# Side-chain changes in a minibinder against prefoldin subunit beta

The binder covered a surface of Thermoprotei prefoldin subunit beta where an exposed strand edge lay beside two helices. The strand offered backbone hydrogen bonds and several hydrophobic side chains, while the helices added a mixture of acidic, basic and nonpolar groups.

Target sequence: MSEQRLPPEVQQLIAQYQAMRESYVKVDSELKLVEAEISEIDNVLENLQYLQDSTEVYKLIGQVLVKKSKDEVVKELQERKELLSLKKEKYRKQLEVLSRQLADLESKIREVLSKYGFATQKQT

Starting binder sequence: GISARQLKEAKQLIREIMVKQGVAFYIDPRYAPTPRGQIRALIAVLEAVRPPEYDEAKAILEALLAQ

In silico complex, binder last:
């Protein structure tokens, strides 16, 4: 029996699970980007410690390369890192919620399938 | 495609070159989210600074783009 021929209740639960999994993947991807930006900021701040105060910093914004002073960049990056750290924590909490919801939905799918005589824990 | 390890090594190479020139750079991932976009940003920094290592460094970055 194909998945498309399962009872409507089960089909709806599976669709919900897949949609929520897609949400999880999207939030996880956003978290990875935030973590990468924090890491890049840390690398730049570390490098700037070894350079003179007169150091010019090249910042790429799209196709435009902007030249900034060391002091401007340090201030901007420290402020940006603070905002990113809050965003990172928000995404981590979202992933924890999504993980719990996915586990609950999986358990419900398993329960409903068992009610229709599909998969059993021991006979698989 | 360009691996995370290759990108990290390319950034480290360019960083070491720029430190010798007394220069730093920052690539905002929001405007260069892909490894290829970040390699192009590194090339743009090379062109702006034109360090003694320009020819060799650019060739390495372009080889990564050709993958």
């Amino acid at each position: 029996m194909s998945e498309q021929r399962l009872p409507p209740e089960v089909q709806q639960l599976i669709a919900q699970y897949q949609a929520m999994r897609e949400s999880y993947v999207k939030v996880d991807s956003e978290l990875k980007l935030v973590e990468a930006e924090i890491s890049e900021i840390d690398n730049v701040l570390e490098n700037l410690q070894y350079l003179q105060d007169s150091t010019e910093v090249y910042k790429l914004i799209g196709q435009v390369l902007v030249k900034k002073s060391k002091d401007e960049v340090v201030k901007e990056l420290q402020e940006r890192k603070e905002l990113l750290s809050l965003k990172k924590e928000k995404y981590r909490k979202q992933l924890e919620v999504l993980s719990r919801q996915l586990a609950d939905l999986e358990s419900k799918i398993r329960e409903v399938l068992s009610k229709y005589g599909f998969a059993t824990q021991k006979q698989t | 495609g360009i691996s995370a390890r290759q990108l990290k090594e390319a950034k480290q190479l360019i960083r070491e070159i720029m430190v010798k020139q007394g220069v730093a750079f920052y690539i905002d991932p929001r405007y260069a989210p892909t490894p290829r976009g970040q390699i192009r940003a590194l090339i743009a920094v090379l062109e702006a600074v034109r360090p003694p290592e320009y020819d060799e460094a650019k060739a390495i970055l372009e080889a990564l783009l050709a993958q």

All structures and outcomes were predictions, with no affinity measurements behind them. Each trial was made on the current lead and compared with it. Residues belong to the binder unless marked as the target's.

## 1. Position 47

Aspartate in place of Glu47 was computed to be neutral. Neither acidic side chain made lasting contact with the target from this site on the second helix, which probably explains the indifference. The starting design remained the current lead.

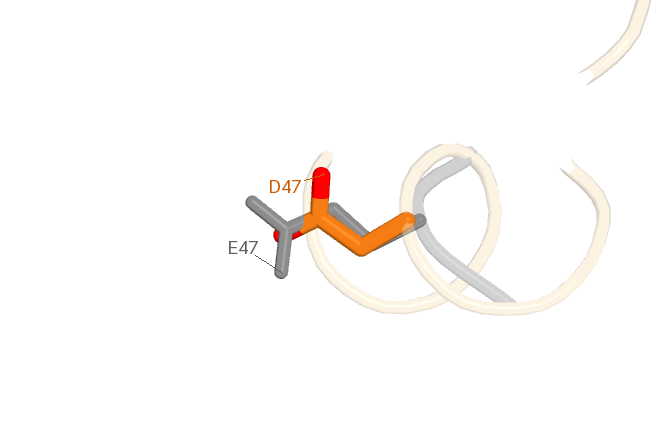
Aspartate (orange) in place of Glu47 (gray), with no target residue, blue in other close-ups, near enough to be drawn. Throughout, dashed lines are the polar contacts of just the one model drawn; the text follows the consensus of the predictions, so the two can differ.

## 2. Position 26

Glutamate in place of Tyr26 was computed to be favorable and entered the current lead. On the binder's strand, tyrosine had hydrogen-bonded to target Glu37 and paired with the backbone of target Tyr58 and Leu60. Of these bonds, glutamate kept only the one to target Tyr58, and Ala24 lost contact with target Leu48. However, glutamate still lay against target Lys59 and Leu77 and added a salt bridge to that lysine, which may have outweighed the losses in this setting.

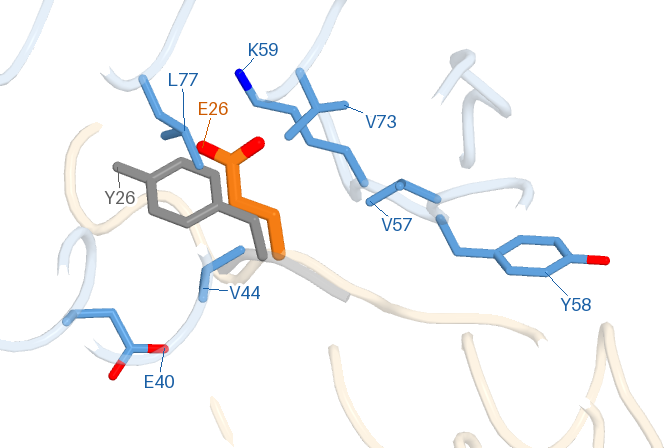
Glutamate in place of Tyr26, with target residues including Tyr58, Lys59 and Leu77.

## 3. Position 14

Valine in place of Ile14 made no appreciable computed difference and was not kept. Neither branched side chain engaged the target consistently from this position in the first helix.

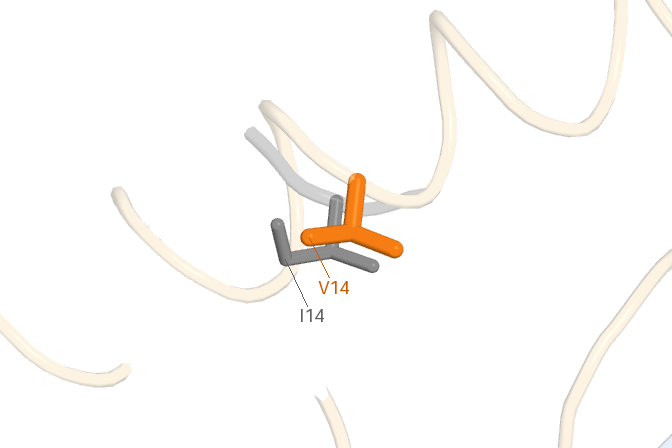
Valine in place of Ile14, with no target residue close enough to show.

## 4. Positions 26, 29 and 45

Leucine in place of Glu26, arginine in place of Pro29 and tyrosine in place of Val45 were together computed to be unfavorable. Leucine preserved the packing at position 26 but gave up the salt bridge to target Lys59. Arg29 gained a salt bridge to target Glu40, and Tyr45 reached beyond target Tyr58 to target Lys59, Leu60 and Leu65. The lost charge pair may have mattered, but no change was isolated, and all were dropped.

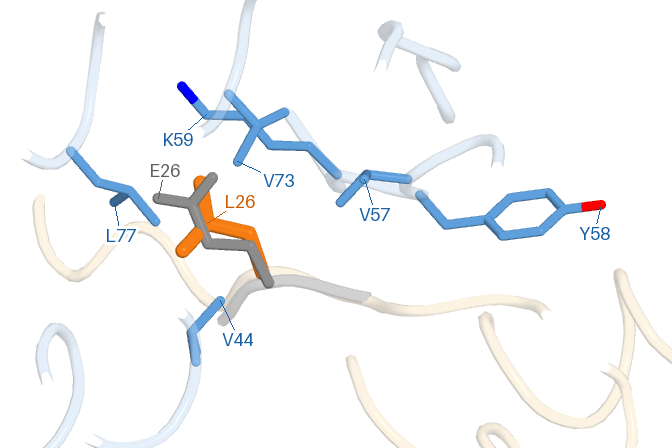
Leucine in place of Glu26, near target Val44, Tyr58, Lys59 and Leu77.

## 5. Positions 15, 28 and 30

Glutamate in place of both Arg15 and Asp28, with tyrosine in place of Arg30, was computed to be strongly unfavorable. In the current lead, Arg15 formed a salt bridge with target Glu40, Asp28 formed one with target Lys59, and Arg30 rested against target Arg80. The variant could not be placed reliably on the target and was set aside. Repulsion between Glu15 and target Glu40 was one possible cause.

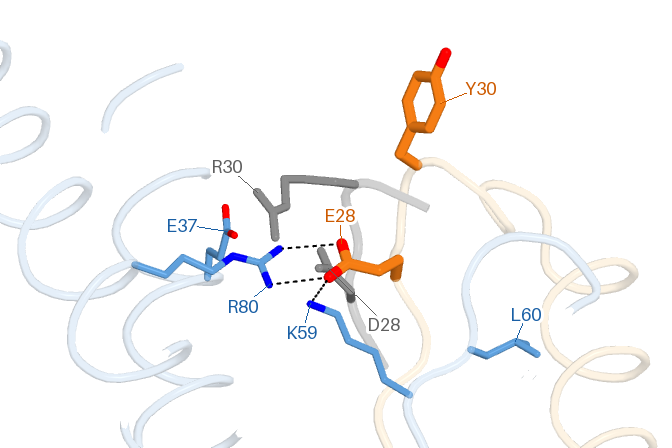
Glutamate in place of Asp28 and tyrosine in place of Arg30, with target Glu37, Lys59, Leu60 and Arg80.

## 6. Position 48

With glycine in place of Ala48, the computed effect was favorable, and the variant became the current lead. Alanine in the second helix had sat against target Tyr58, whereas glycine only grazed target Tyr58 and Leu65. Meanwhile, Ala44 gained contact with target Leu60. Glycine usually costs helix stability, but removing the methyl group may have let this helix settle better against the target.

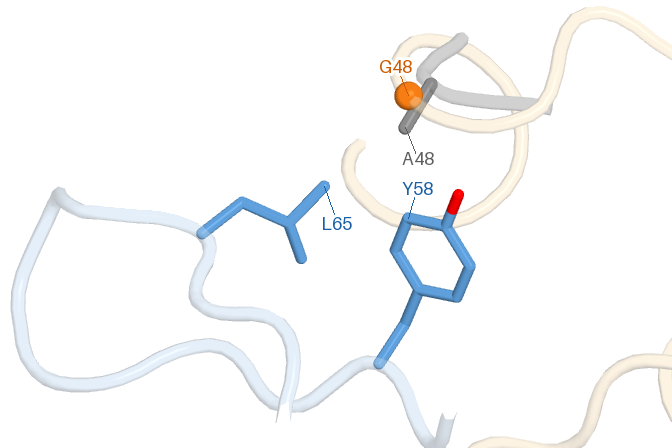
Glycine in place of Ala48, beside target Tyr58 and Leu65.

## 7. Position 41

Serine in place of Ala41 was computed to be strongly unfavorable and was not adopted. Alanine had packed against target Leu60 from the second helix, and serine hardly reached it. A hydroxyl group beside a hydrophobic side chain, with no evident hydrogen-bond partner on the target, may have been costly.

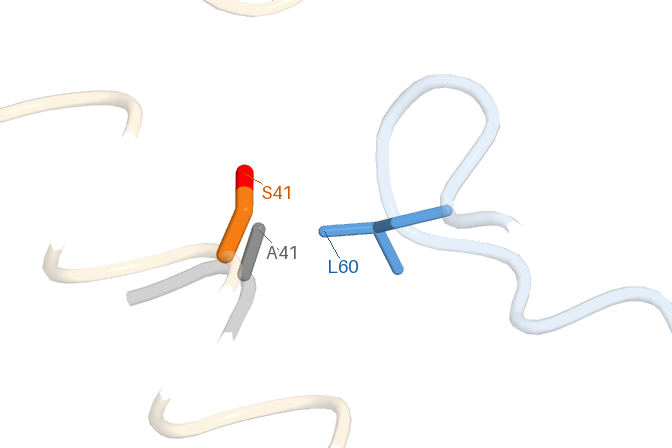
Serine in place of Ala41, beside target Leu60.

## 8. Positions 29, 30 and 41

Arginine in place of Pro29, aspartate in place of Arg30 and isoleucine in place of Ala41 gave a highly unfavorable computed result. The original residues had touched target Glu37, Arg80 and Leu60, respectively. No dependable bound arrangement emerged, so contacts could not show which change was responsible. The current lead stood.

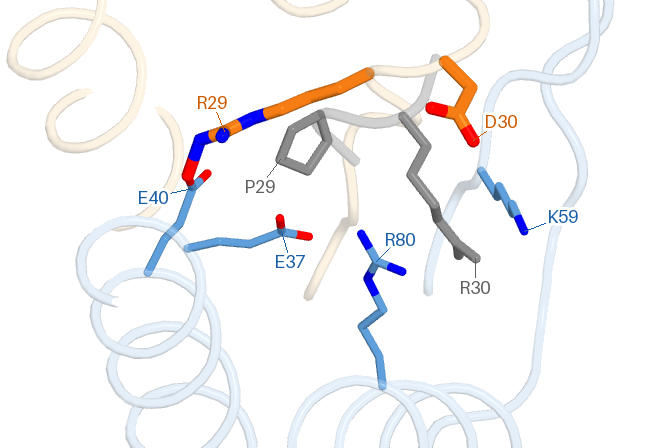
Arginine in place of Pro29 and aspartate in place of Arg30, with target Glu37, Glu40, Lys59 and Arg80.

## 9. Position 26

Tyrosine in place of Glu26 was computed to be strongly unfavorable, so glutamate stayed. The ring added contact with target Ile41 and Val44, and backbone pairing with target Leu60 returned. However, target Lys59 lost its salt bridges to both position 26 and Asp28. This suggested that extra packing could not compensate for leaving that lysine without an acidic partner on the binder.

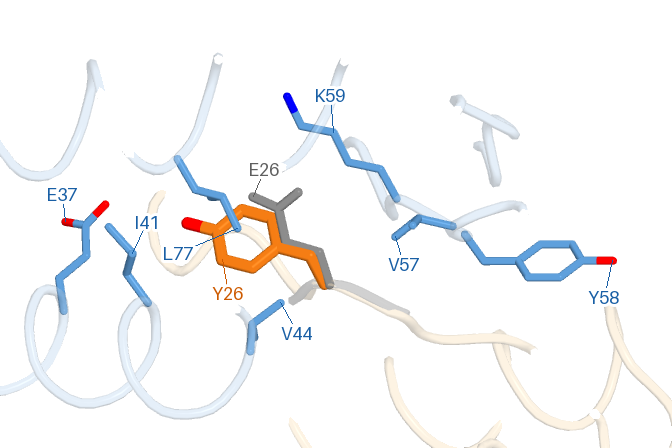
Tyrosine in place of Glu26, among target residues including Ile41, Val44, Lys59 and Leu77.

## 10. Position 30

The computed effect of lysine in place of Arg30 was unfavorable, and arginine was retained. This loop arginine had lain against target Arg80, despite the positive charges of that residue and target Lys59. Lysine made no persistent contact, although Glu26 and Asp28 gained salt bridges to target Arg80. Arginine's flat guanidinium group can stack on another arginine, which may explain the preference.

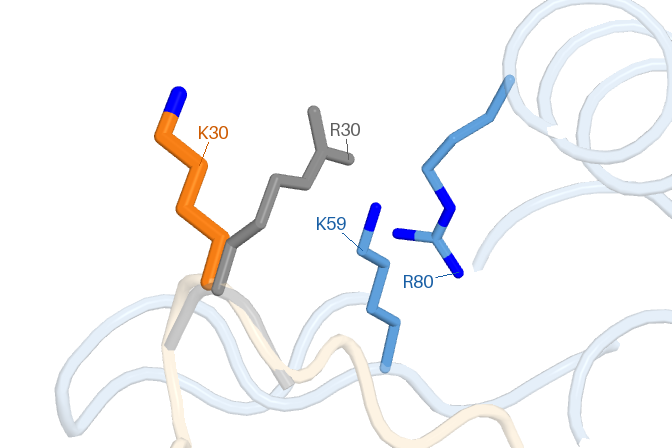
Lysine in place of Arg30, with target Lys59 and Arg80.

## 11. Position 30

Glutamate in place of Arg30 was computed to be highly unfavorable and was discarded. An acid might have been expected to complement target Lys59 and Arg80, yet the variant had no reliable placement. Taken with the lysine result, this implied that charge alone did not govern the position.

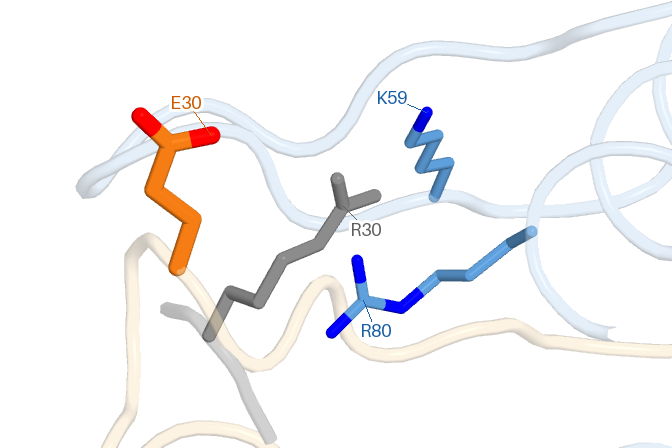
Glutamate in place of Arg30, with target Lys59 and Arg80.

## 12. Positions 23, 25 and 29

Arginine in place of Val23, with tyrosine in place of both Phe25 and Pro29, was computed to be strongly unfavorable. Arg23 maintained contact with target Tyr58, but Tyr25 merely brushed that ring, where phenylalanine had packed against it. Position 29 shifted from target Glu37 to target Glu40. Backbone bonds to target Leu60 appeared, while Asp28 lost its salt bridge to target Lys59. Either the weaker packing or the lost bridge could have contributed, and the set was dropped.

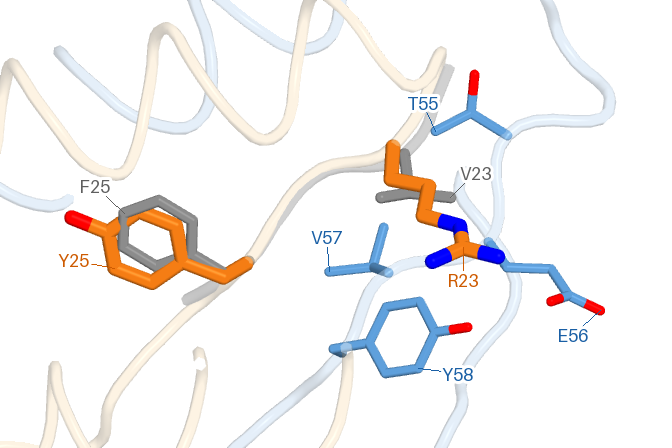
Arginine in place of Val23 and tyrosine in place of Phe25, along target Thr55, Glu56, Val57 and Tyr58.

## 13. Positions 23, 48 and 49

For phenylalanine in place of Val23, tryptophan in place of Gly48 and isoleucine in place of Val49, the computed outcome was highly unfavorable. All three positions had bordered target Tyr58, and all became bulkier. Crowding was therefore plausible, though no trustworthy model of the complex was obtained to confirm it. None of the changes was kept.

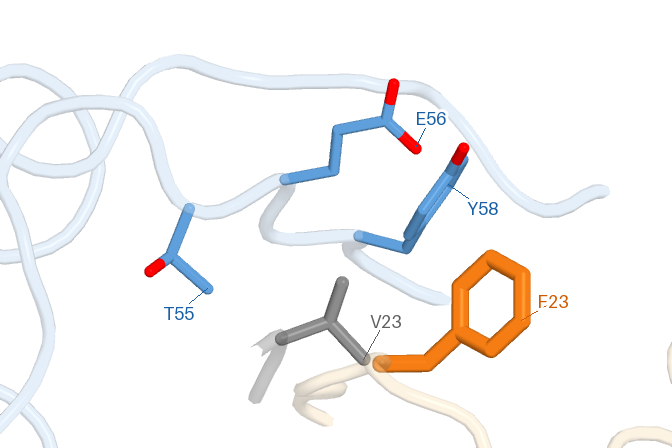
Phenylalanine in place of Val23, near target Thr55, Glu56 and Tyr58.

## 14. Positions 11, 26 and 41

Isoleucine in place of Lys11, tyrosine in place of Glu26 and serine in place of Ala41 were jointly computed to be favorable, and all entered the current lead. In the first helix, Ile11 gave up lysine's salt bridge to target Glu40. Tyr26 packed against target Val44, Lys59 and Leu77, and this time Asp28 kept its salt bridge to that lysine. Tyr26 and Asp28 both bonded to the backbone of target Leu60, which Ile27 now touched. Ser41 also lay against that leucine and hydrogen-bonded to the backbone of target Gly62.

The tyrosine and serine had each been strongly unfavorable alone. Fuller strand pairing and a satisfied hydroxyl may explain the reversal, but no single change could be credited.

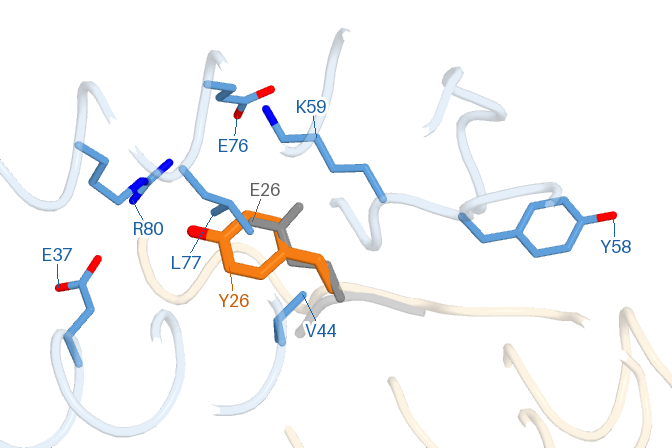
Tyrosine in place of Glu26, with target residues including Val44, Tyr58, Lys59 and Leu77.

## 15. Position 15

Isoleucine in place of Arg15 was computed to be strongly unfavorable and was rejected. From the first helix, arginine had formed a salt bridge with target Glu40 and lain along target Asn43 and Asn47. Isoleucine kept none of these contacts, probably being too short and nonpolar for this polar patch.

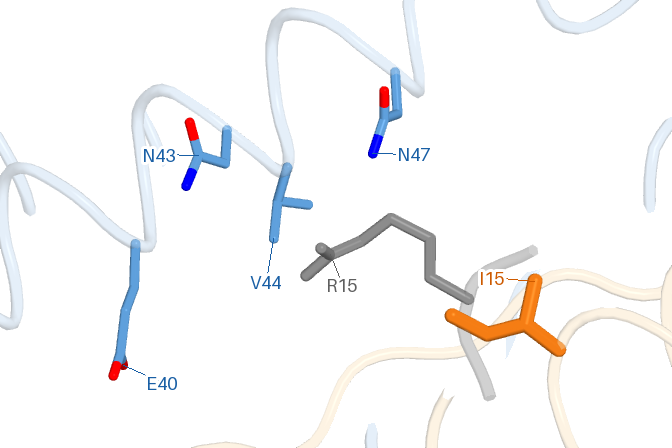
Isoleucine in place of Arg15, with target Glu40, Asn43, Val44 and Asn47.

## 16. Position 44

Histidine in place of Ala44 had a large unfavorable computed effect, leaving the current lead unchanged. Histidine kept alanine's contact with target Gln63 and added a hydrogen bond to its backbone, while Arg40 lost contact with that glutamine. Arg30 and Val49 gained packing elsewhere, so the contacts did not readily explain the size of the penalty.

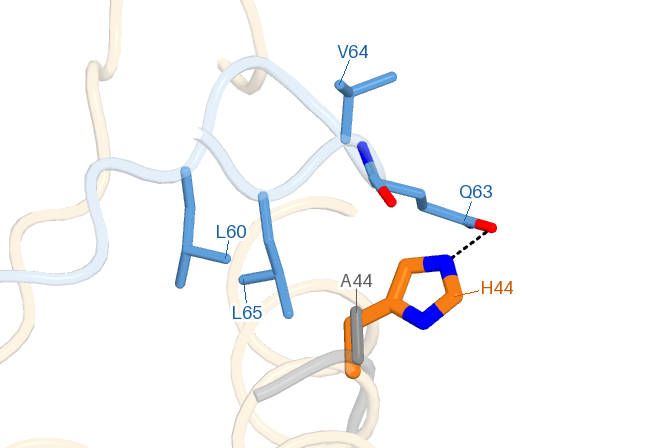
Histidine in place of Ala44, near target Leu60, Gln63, Val64 and Leu65.

## The final design and the target's preferences

The best design came from trial 14 and was computed to be far more favorable than the start. It carried isoleucine in place of Lys11, serine in place of Ala41 and glycine in place of Ala48.

Final binder sequence: GISARQLKEAIQLIREIMVKQGVAFYIDPRYAPTPRGQIRSLIAVLEGVRPPEYDEAKAILEALLAQ

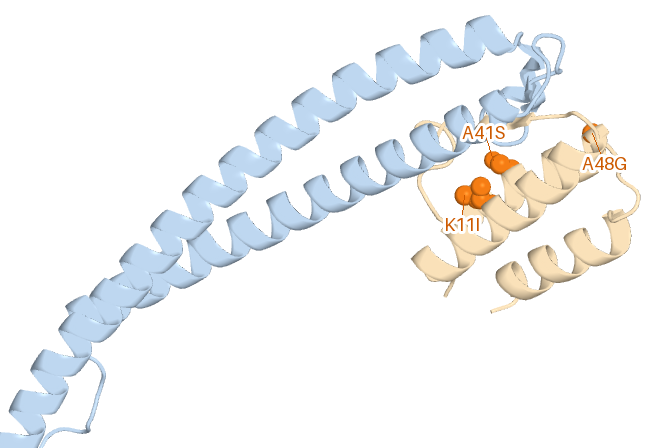
The final complex, with the target pale blue, the binder pale orange and side chains that differ from the start as orange spheres.

The predictions favored a binder strand that paired through positions 24, 26 and 28 with the backbone of target Glu56, Tyr58 and Leu60. Around it, nonpolar or aromatic side chains at 23, 25, 27 and 31 covered target Tyr58, Leu60 and Ile61. They also favored an acidic partner for target Lys59, supplied by Glu26 or Asp28, along with arginine at 15 facing target Glu40 and arginine at 30 despite the like charges nearby. Small residues suited the second helix: glycine at 48, alanine at 44, and at 41 either alanine or a serine with a hydrogen-bond partner.

The predictions argued against isoleucine at 15, lysine or glutamate at 30 and histidine at 44, and less certainly against added bulk around target Tyr58. Positions 26 and 41 depended on the rest of the design and were best judged in combination.